# Exploring a nanobody's interface with a DNA-binding protein

The target is a DNA-binding protein: MAGSWPWPEDTKDDRLRRIIDHYRDALADIDLEACLGVDKLMVDYGQPWVCDNTVVDVNAMVPARWFFEKYGIPEWNIRDWSRRHPERIRKHKAANGRTLFRVGDVLTYNATKGSQ

The starting nanobody, numbered sequentially: EVQLVESGGGVVQPGGSLRLSCAASGFTISFYAMYWYRQAAGIERELIASINRKGNTSYVDSVKGRFTISRDNSENTMYLQMNSLRAEDTGLYYCTARRLSFSYSPIEQPEYWGQGTLVTVSS

None of these binders has been made or tested, so every structure and binding effect here is a prediction.

## The binder's CDR2 and CDR3 loops

Round 1: what does Asn56Asp/Tyr104Arg do to the starting nanobody?

Prediction: it diminishes binding. CDR2 gains a negative charge and CDR3 trades an aromatic ring for a positive one. Neither version can be placed reliably on the target, so contacts offer no explanation. The start remains the parent sequence, which changes only when a round improves on it.

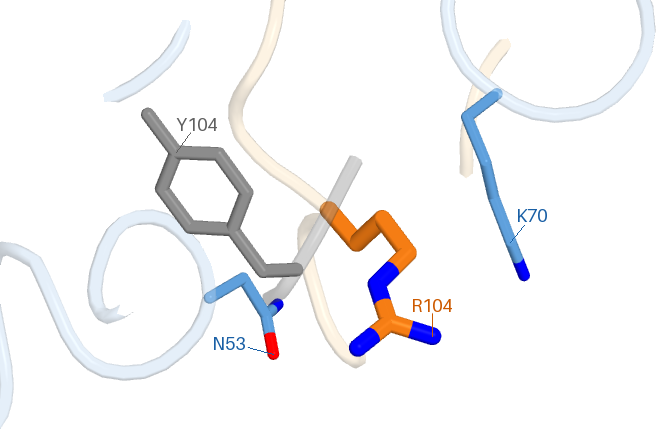
Tyr104Arg near target Asn53 and Lys70, with the old binder overlaid on the new pose: old side chain gray, new orange, target residues blue. Only one of the repeated predictions is pictured each time, with dashes for its possible hydrogen bonds; a bond that most other predictions lack is treated as absent in the text.

Round 2: how does Phe102Leu in CDR3 fare?

Prediction: it is tolerated. The leucine rests against target Asp25, but the phenylalanine's placement is too uncertain for comparison. With no gain, the mutation is left behind.

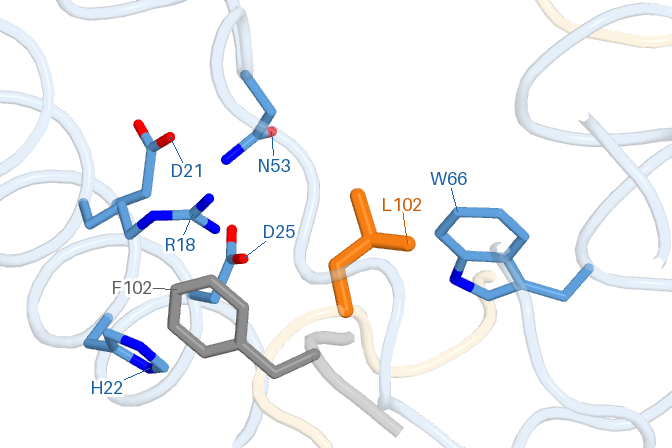
Phe102Leu with target Asp21, His22 and Asp25.

Round 3: what about Gln109Arg, further along CDR3?

Prediction: the nanobody is less likely to bind. A neutral amide becomes a long, positive side chain, and there is no dependable binding geometry before or after to show why that hurts.

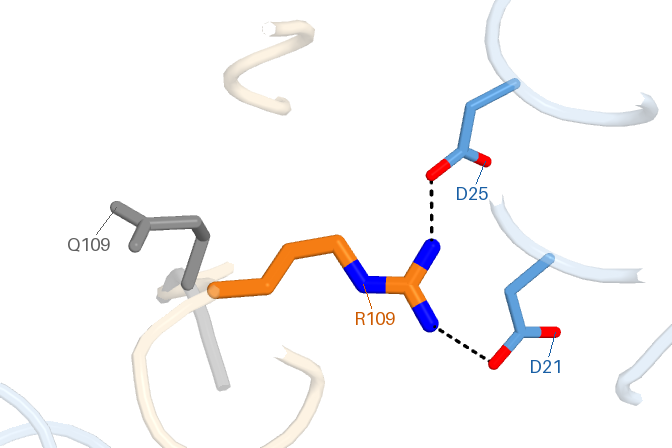
Gln109Arg with target Asp21 and Asp25.

Round 4: does Ser103Leu make a difference?

Prediction: binding is about the same. This CDR3 position swaps a small hydroxyl group for hydrophobic bulk, and the binder's position on the target stays unresolved. Serine is retained.

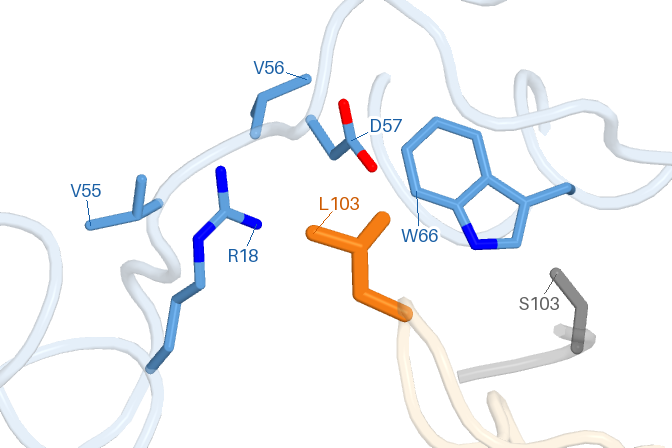
Ser103Leu with target Val55, Val56, Asp57 and Trp66.

Round 5: what comes of Ser50Asp/Arg98Lys?

Prediction: the pair is damaging. It puts an acid in CDR2 and exchanges one base for another in CDR3. Without a trustworthy complex, neither mutation can be singled out.

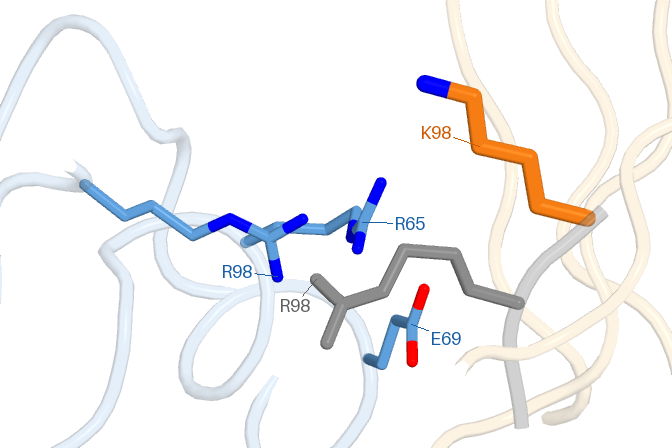
Binder Arg98Lys with the target's Arg65, Glu69 and Arg98.

Round 6: what happens with Gln109Glu?

Prediction: it boosts binding and joins the parent sequence. The nanobody now has a defined place on the target, although Glu109 makes no lasting contact there. Since arginine hurts at this position and glutamate helps, the loop's charge may matter, but no direct interaction explains the gain.

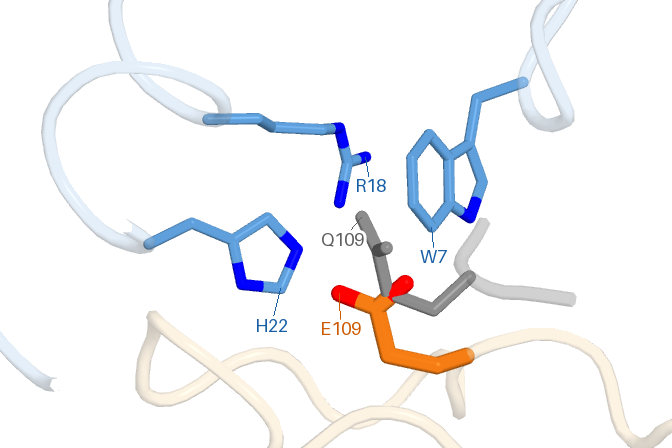
Gln109Glu with target Trp7, Arg18 and His22.

## The surface around target Phe68

Round 7: how does CDR2 respond to Thr57Ile?

Prediction: the mutation is tolerated, with no gain to carry forward. The binder shifts, yet isoleucine only grazes target Phe68, just as threonine does. So marginal a contact probably makes little use of extra hydrophobicity.

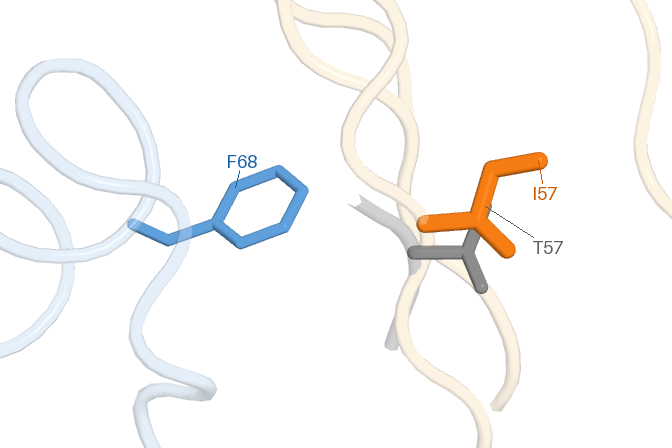
Thr57Ile beside target Phe68.

Round 8: what is the effect of Lys54Arg/Ser105Trp?

Prediction: this is a poorer binder. In the parent sequence, Lys54 in CDR2 brushes target Lys70 and Ser105 in CDR3 brushes target Pro63. The variant has no reliable placement. Larger side chains may fit badly at these edges, though either mutation could be responsible.

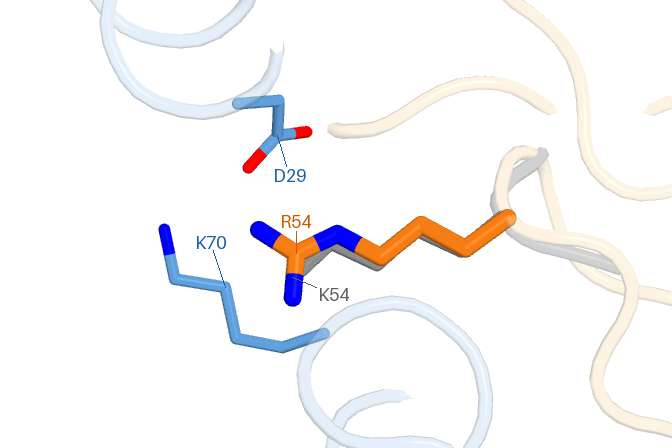
Lys54Arg, overlaid on the earlier pose, with target Asp29 and Lys70.

Round 9: and Ser58Phe?

Prediction: binding becomes less likely. This CDR2 serine sits against target Phe68 and Pro74, and with phenylalanine the complex is no longer well defined. A ring might seem suited to such hydrophobic neighbours, but there may be room only for something small.

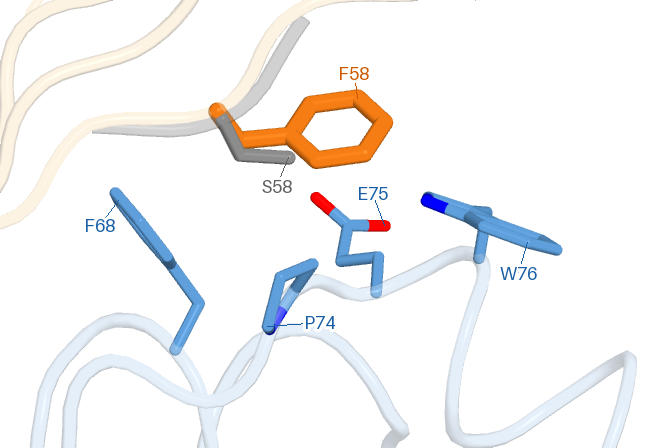
Ser58Phe, overlaid on the earlier pose, with target Phe68, Pro74, Glu75 and Trp76.

## CDR3 and the target's helices

Round 10: what does Arg98His do at the base of CDR3?

Prediction: it is advantageous and enters the parent sequence. The binder's arginine forms a salt bridge with target Glu69, but it also presses against target Arg65 and lies near the target's own Arg98, both positive. Histidine packs against Glu69 and hydrogen-bonds to it, plausibly keeping the partner while easing the repulsion.

Nearby, the backbone of binder Leu100 gains a hydrogen bond to Glu69, while binder Pro106 loses contact with the target's Leu100.

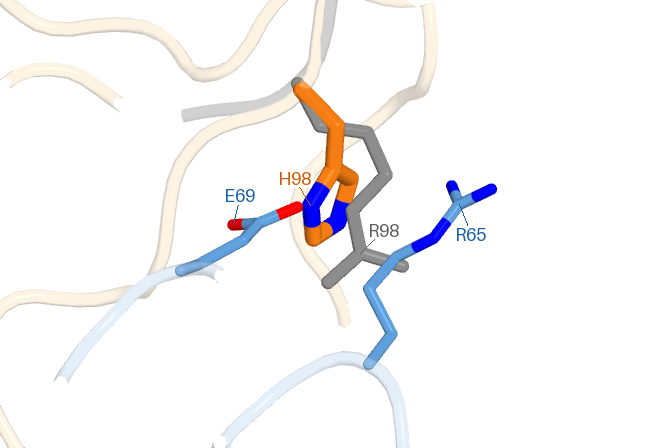
Arg98His with target Arg65 and Glu69.

Round 11: where does Arg53Lys/Ser101Lys lead?

Prediction: the nanobody is far more likely to bind, and both mutations are carried forward. Position 53 in CDR2 has no stable target contact with either residue. Ser101 has none either, whereas Lys101 lies along target Asp25 and forms a salt bridge with Asp29, a natural match for this acidic helix.

In CDR1, Thr28 gains contacts with target Leu32 and Glu33, and Ser30 with target Leu36. Binder Leu100 loses its backbone bond to Glu69, and binder Tyr104 lets go of target Asp57. The contacts point toward Lys101, but the round does not separate the two mutations.

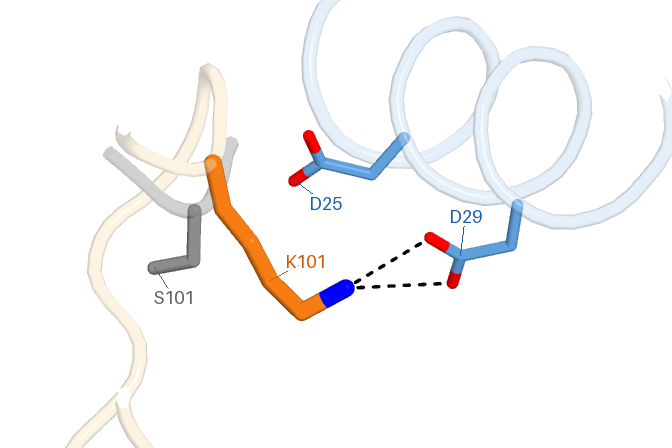
Ser101Lys with target Asp25 and Asp29.

Round 12: how does Phe102Leu fare in this parent sequence?

Prediction: it is severely damaging. Phe102 nestles among target Asp21, Arg24, Asp25 and Cys35, with a backbone hydrogen bond to Asp25. Leucine keeps only the packing against Asp25. Binder Thr28 and Ser30 lose target Glu33 and Leu36 respectively, and binder Lys54 loses a salt bridge to target Asp52.

The same mutation is neutral in round 2, which suggests that the broad ring matters once the loop is seated against this helix.

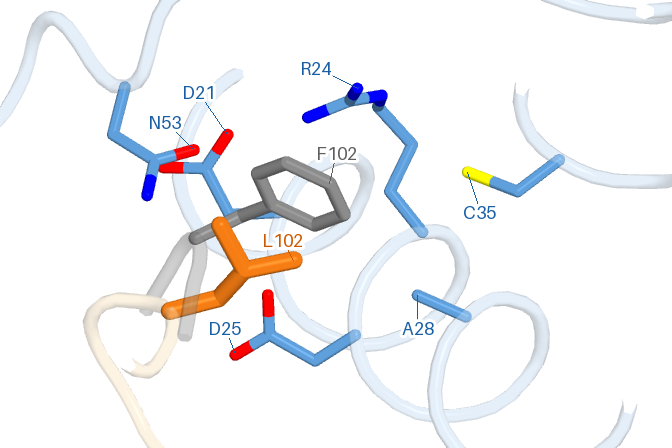
Phe102Leu with target Asp21, Arg24, Asp25 and Cys35.

## Binder loops near target Trp66 and Asp25

Round 13: what follows from Tyr59Lys/Leu100Arg?

Prediction: binding is greatly diminished. Position 59 in CDR2 has no steady partner either way. Binder Leu100 fits against target Trp66, Glu69 and Lys70, while arginine keeps Trp66, makes a salt bridge to Glu69 and loses Lys70.

The binder shifts, its Ser103 and Tyr104 gaining hydrogen bonds to target Trp66 and Asp57 as its Thr28 leaves target Leu32, Glu33 and Leu36. The new polar contacts apparently fail to repay the lost packing, though neither mutation can be blamed alone.

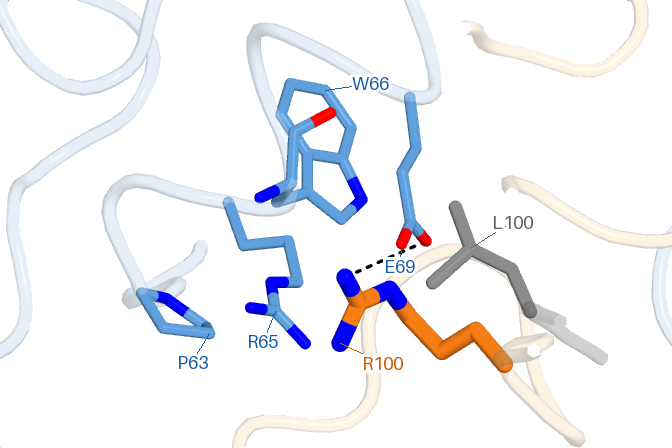
Leu100Arg with target Pro63, Arg65, Trp66 and Glu69.

Round 14: does Tyr104Phe change anything?

Prediction: it is tolerated, and the parent sequence keeps tyrosine. The ring still meets target Ala60 and now also reaches Val62. The hydroxyl therefore seems dispensable here.

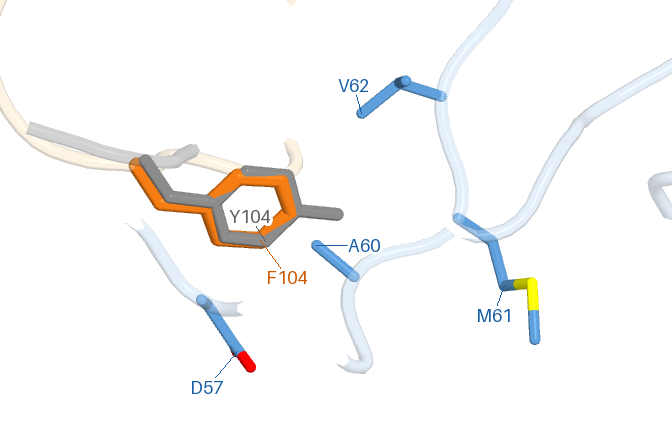
Tyr104Phe with target Asp57, Ala60, Met61 and Val62.

Round 15: what about Ile51Tyr/Ser103Thr?

Prediction: the result is a much poorer binder. Local contacts do not explain it: position 51 in CDR2 still skims target Phe68, and threonine keeps serine's backbone and side-chain hydrogen bonds to target Asp25.

Further away, binder Leu47 and Val60 meet target Trp76, while Thr28 loses target Leu32, Glu33 and Leu36. Added bulk at either mutated site may be disturbing CDR1 indirectly.

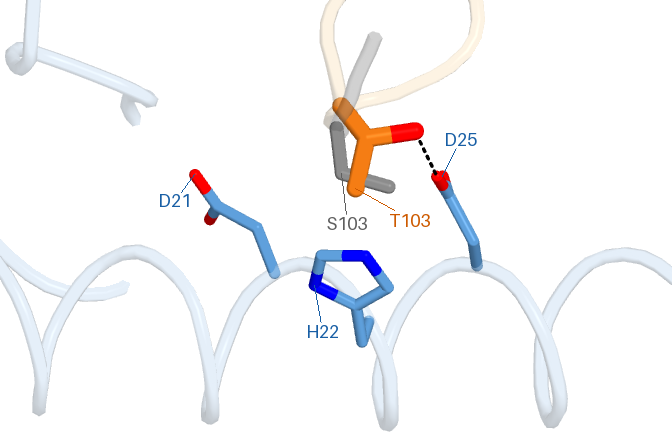
Ser103Thr with target Asp21, His22 and Asp25.

Round 16: how does His98Tyr compare?

Prediction: this variant is far less likely to bind. Tyrosine spreads across target Arg65, Trp66 and Glu69 but lacks histidine's hydrogen bond to Glu69. Binder Val60 gains target Trp76 and binder Tyr104 gains target Val56 and Asp57, yet Thr28 again leaves its helix. Position 98 appears to suit a compact hydrogen-bonding residue better than a larger ring or a long positive chain.

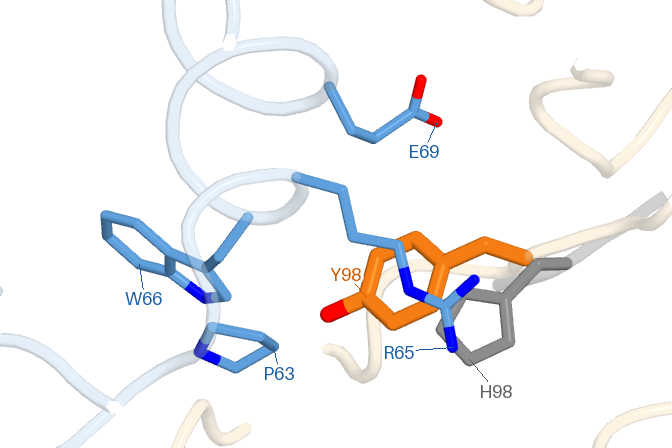
His98Tyr with target Pro63, Arg65, Trp66 and Glu69.

## Polar side chains in CDR2 and CDR3

Round 17: what does Glu108Gln do in CDR3?

Prediction: it sharply diminishes binding. Glu108 forms a salt bridge with target Arg98, and with glutamine the nanobody cannot be docked with confidence. The two side chains are nearly the same size, so the missing charge is the likely cause.

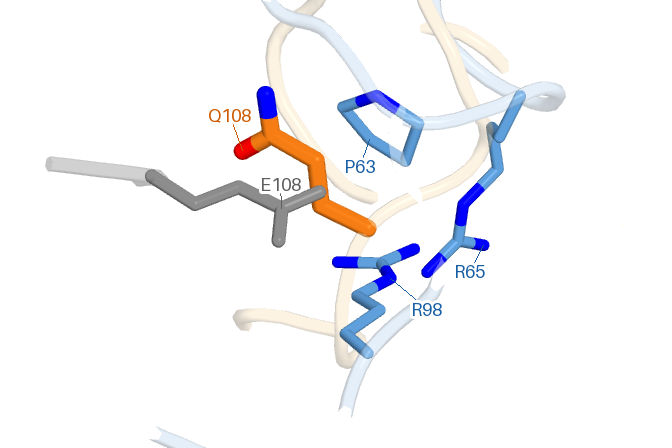
Glu108Gln, overlaid on the earlier pose, with target Pro63, Arg65 and Arg98.

Round 18: what happens with Asn56Gln in CDR2?

Prediction: the mutation is highly damaging. Like asparagine, the longer glutamine touches target Gly72, and it adds hydrogen bonds to the backbone of Tyr71 and Gly72. Binder Tyr104 also gains target Asp57 and Trp66. These additions leave the decline unexplained.

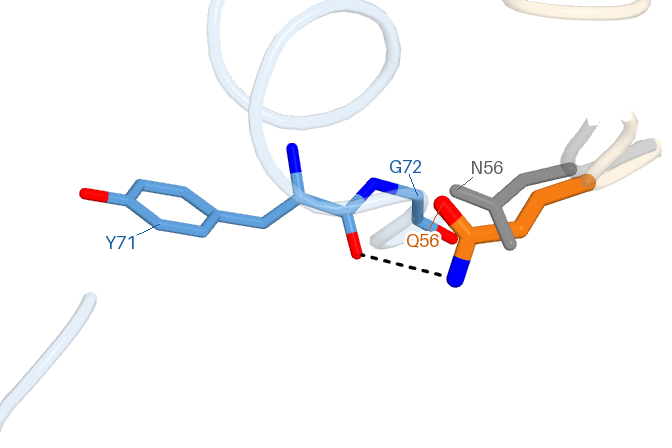
Asn56Gln with target Tyr71 and Gly72.

Round 19: how does Lys101Thr/Phe102Leu turn out?

Prediction: it makes a far poorer binder. Thr101 gives up lysine's contact with target Asp25 and salt bridge to Asp29, merely brushing target Trp66. Of phenylalanine's partners, Leu102 retains only Asp21. The binder moves, and its Thr28 and Ser30 lose contacts with target Leu32, Glu33 and Leu36. Since Phe102Leu alone is very damaging in round 12, the threonine's share is unknown.

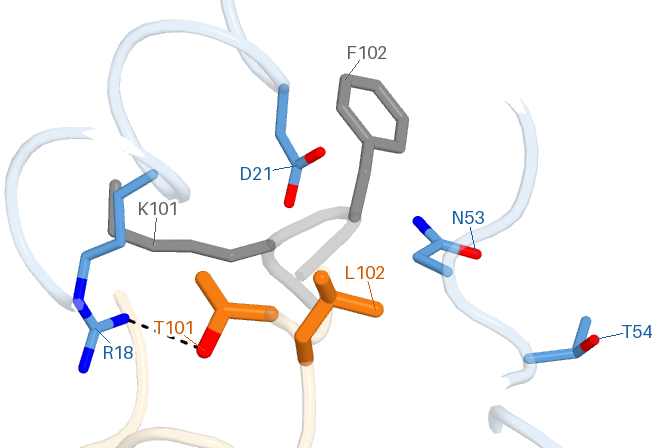
Lys101Thr/Phe102Leu with target Arg18, Asp21, Asn53 and Thr54.

## The interface as a whole

The best design comes from round 11. It carries Arg53Lys/Arg98His/Ser101Lys/Gln109Glu and is a far better predicted binder than the start.

Its sequence: EVQLVESGGGVVQPGGSLRLSCAASGFTISFYAMYWYRQAAGIERELIASINKKGNTSYVDSVKGRFTISRDNSENTMYLQMNSLRAEDTGLYYCTAHRLKFSYSPIEEPEYWGQGTLVTVSS

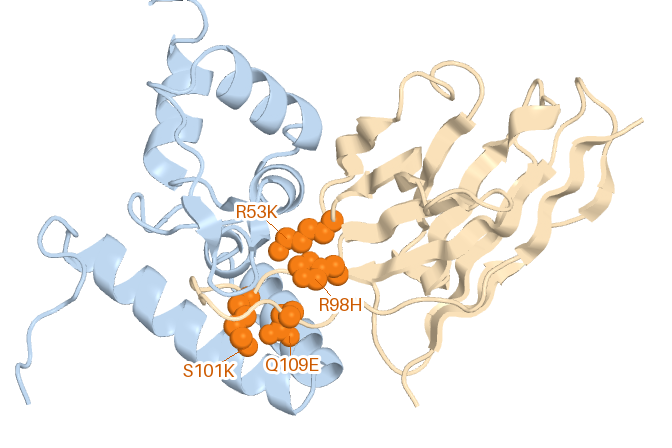
The final complex, target pale blue and binder pale orange, with side chains that differ from the start as orange spheres.

Along the target's acidic helix, the predictions favor positive side chains at binder positions 99 and 101 to pair with Asp29, an aromatic Phe102 against Asp21, Arg24, Asp25 and Cys35, and a hydrogen-bonding Ser103 beside Asp25. The target's basic patch calls for the opposite charge: binder Glu108 pairs with target Arg98, and Glu111 with target Arg65. The roles of Arg99 and Glu111 rest on modelled contacts alone.

Around target Glu69, the favored binder residues are a compact, hydrogen-bonding His98 and a hydrophobic Leu100, with Tyr35 supplying another hydrogen bond. CDR2 does best with short side chains, Asn56 against target Gly72 and Ser58 against target Phe68 and Pro74. In CDR1, Thr28, Ser30 and Phe31 cover the helix bearing target Leu32 and Leu36, and several of the largest predicted losses coincide with weaker contact there.

The predictions argue against adding bulk at binder positions 56 and 58, enlarging His98, shrinking Phe102 or neutralizing Glu108. They favor designs that match each target patch's charge while keeping CDR1 in place.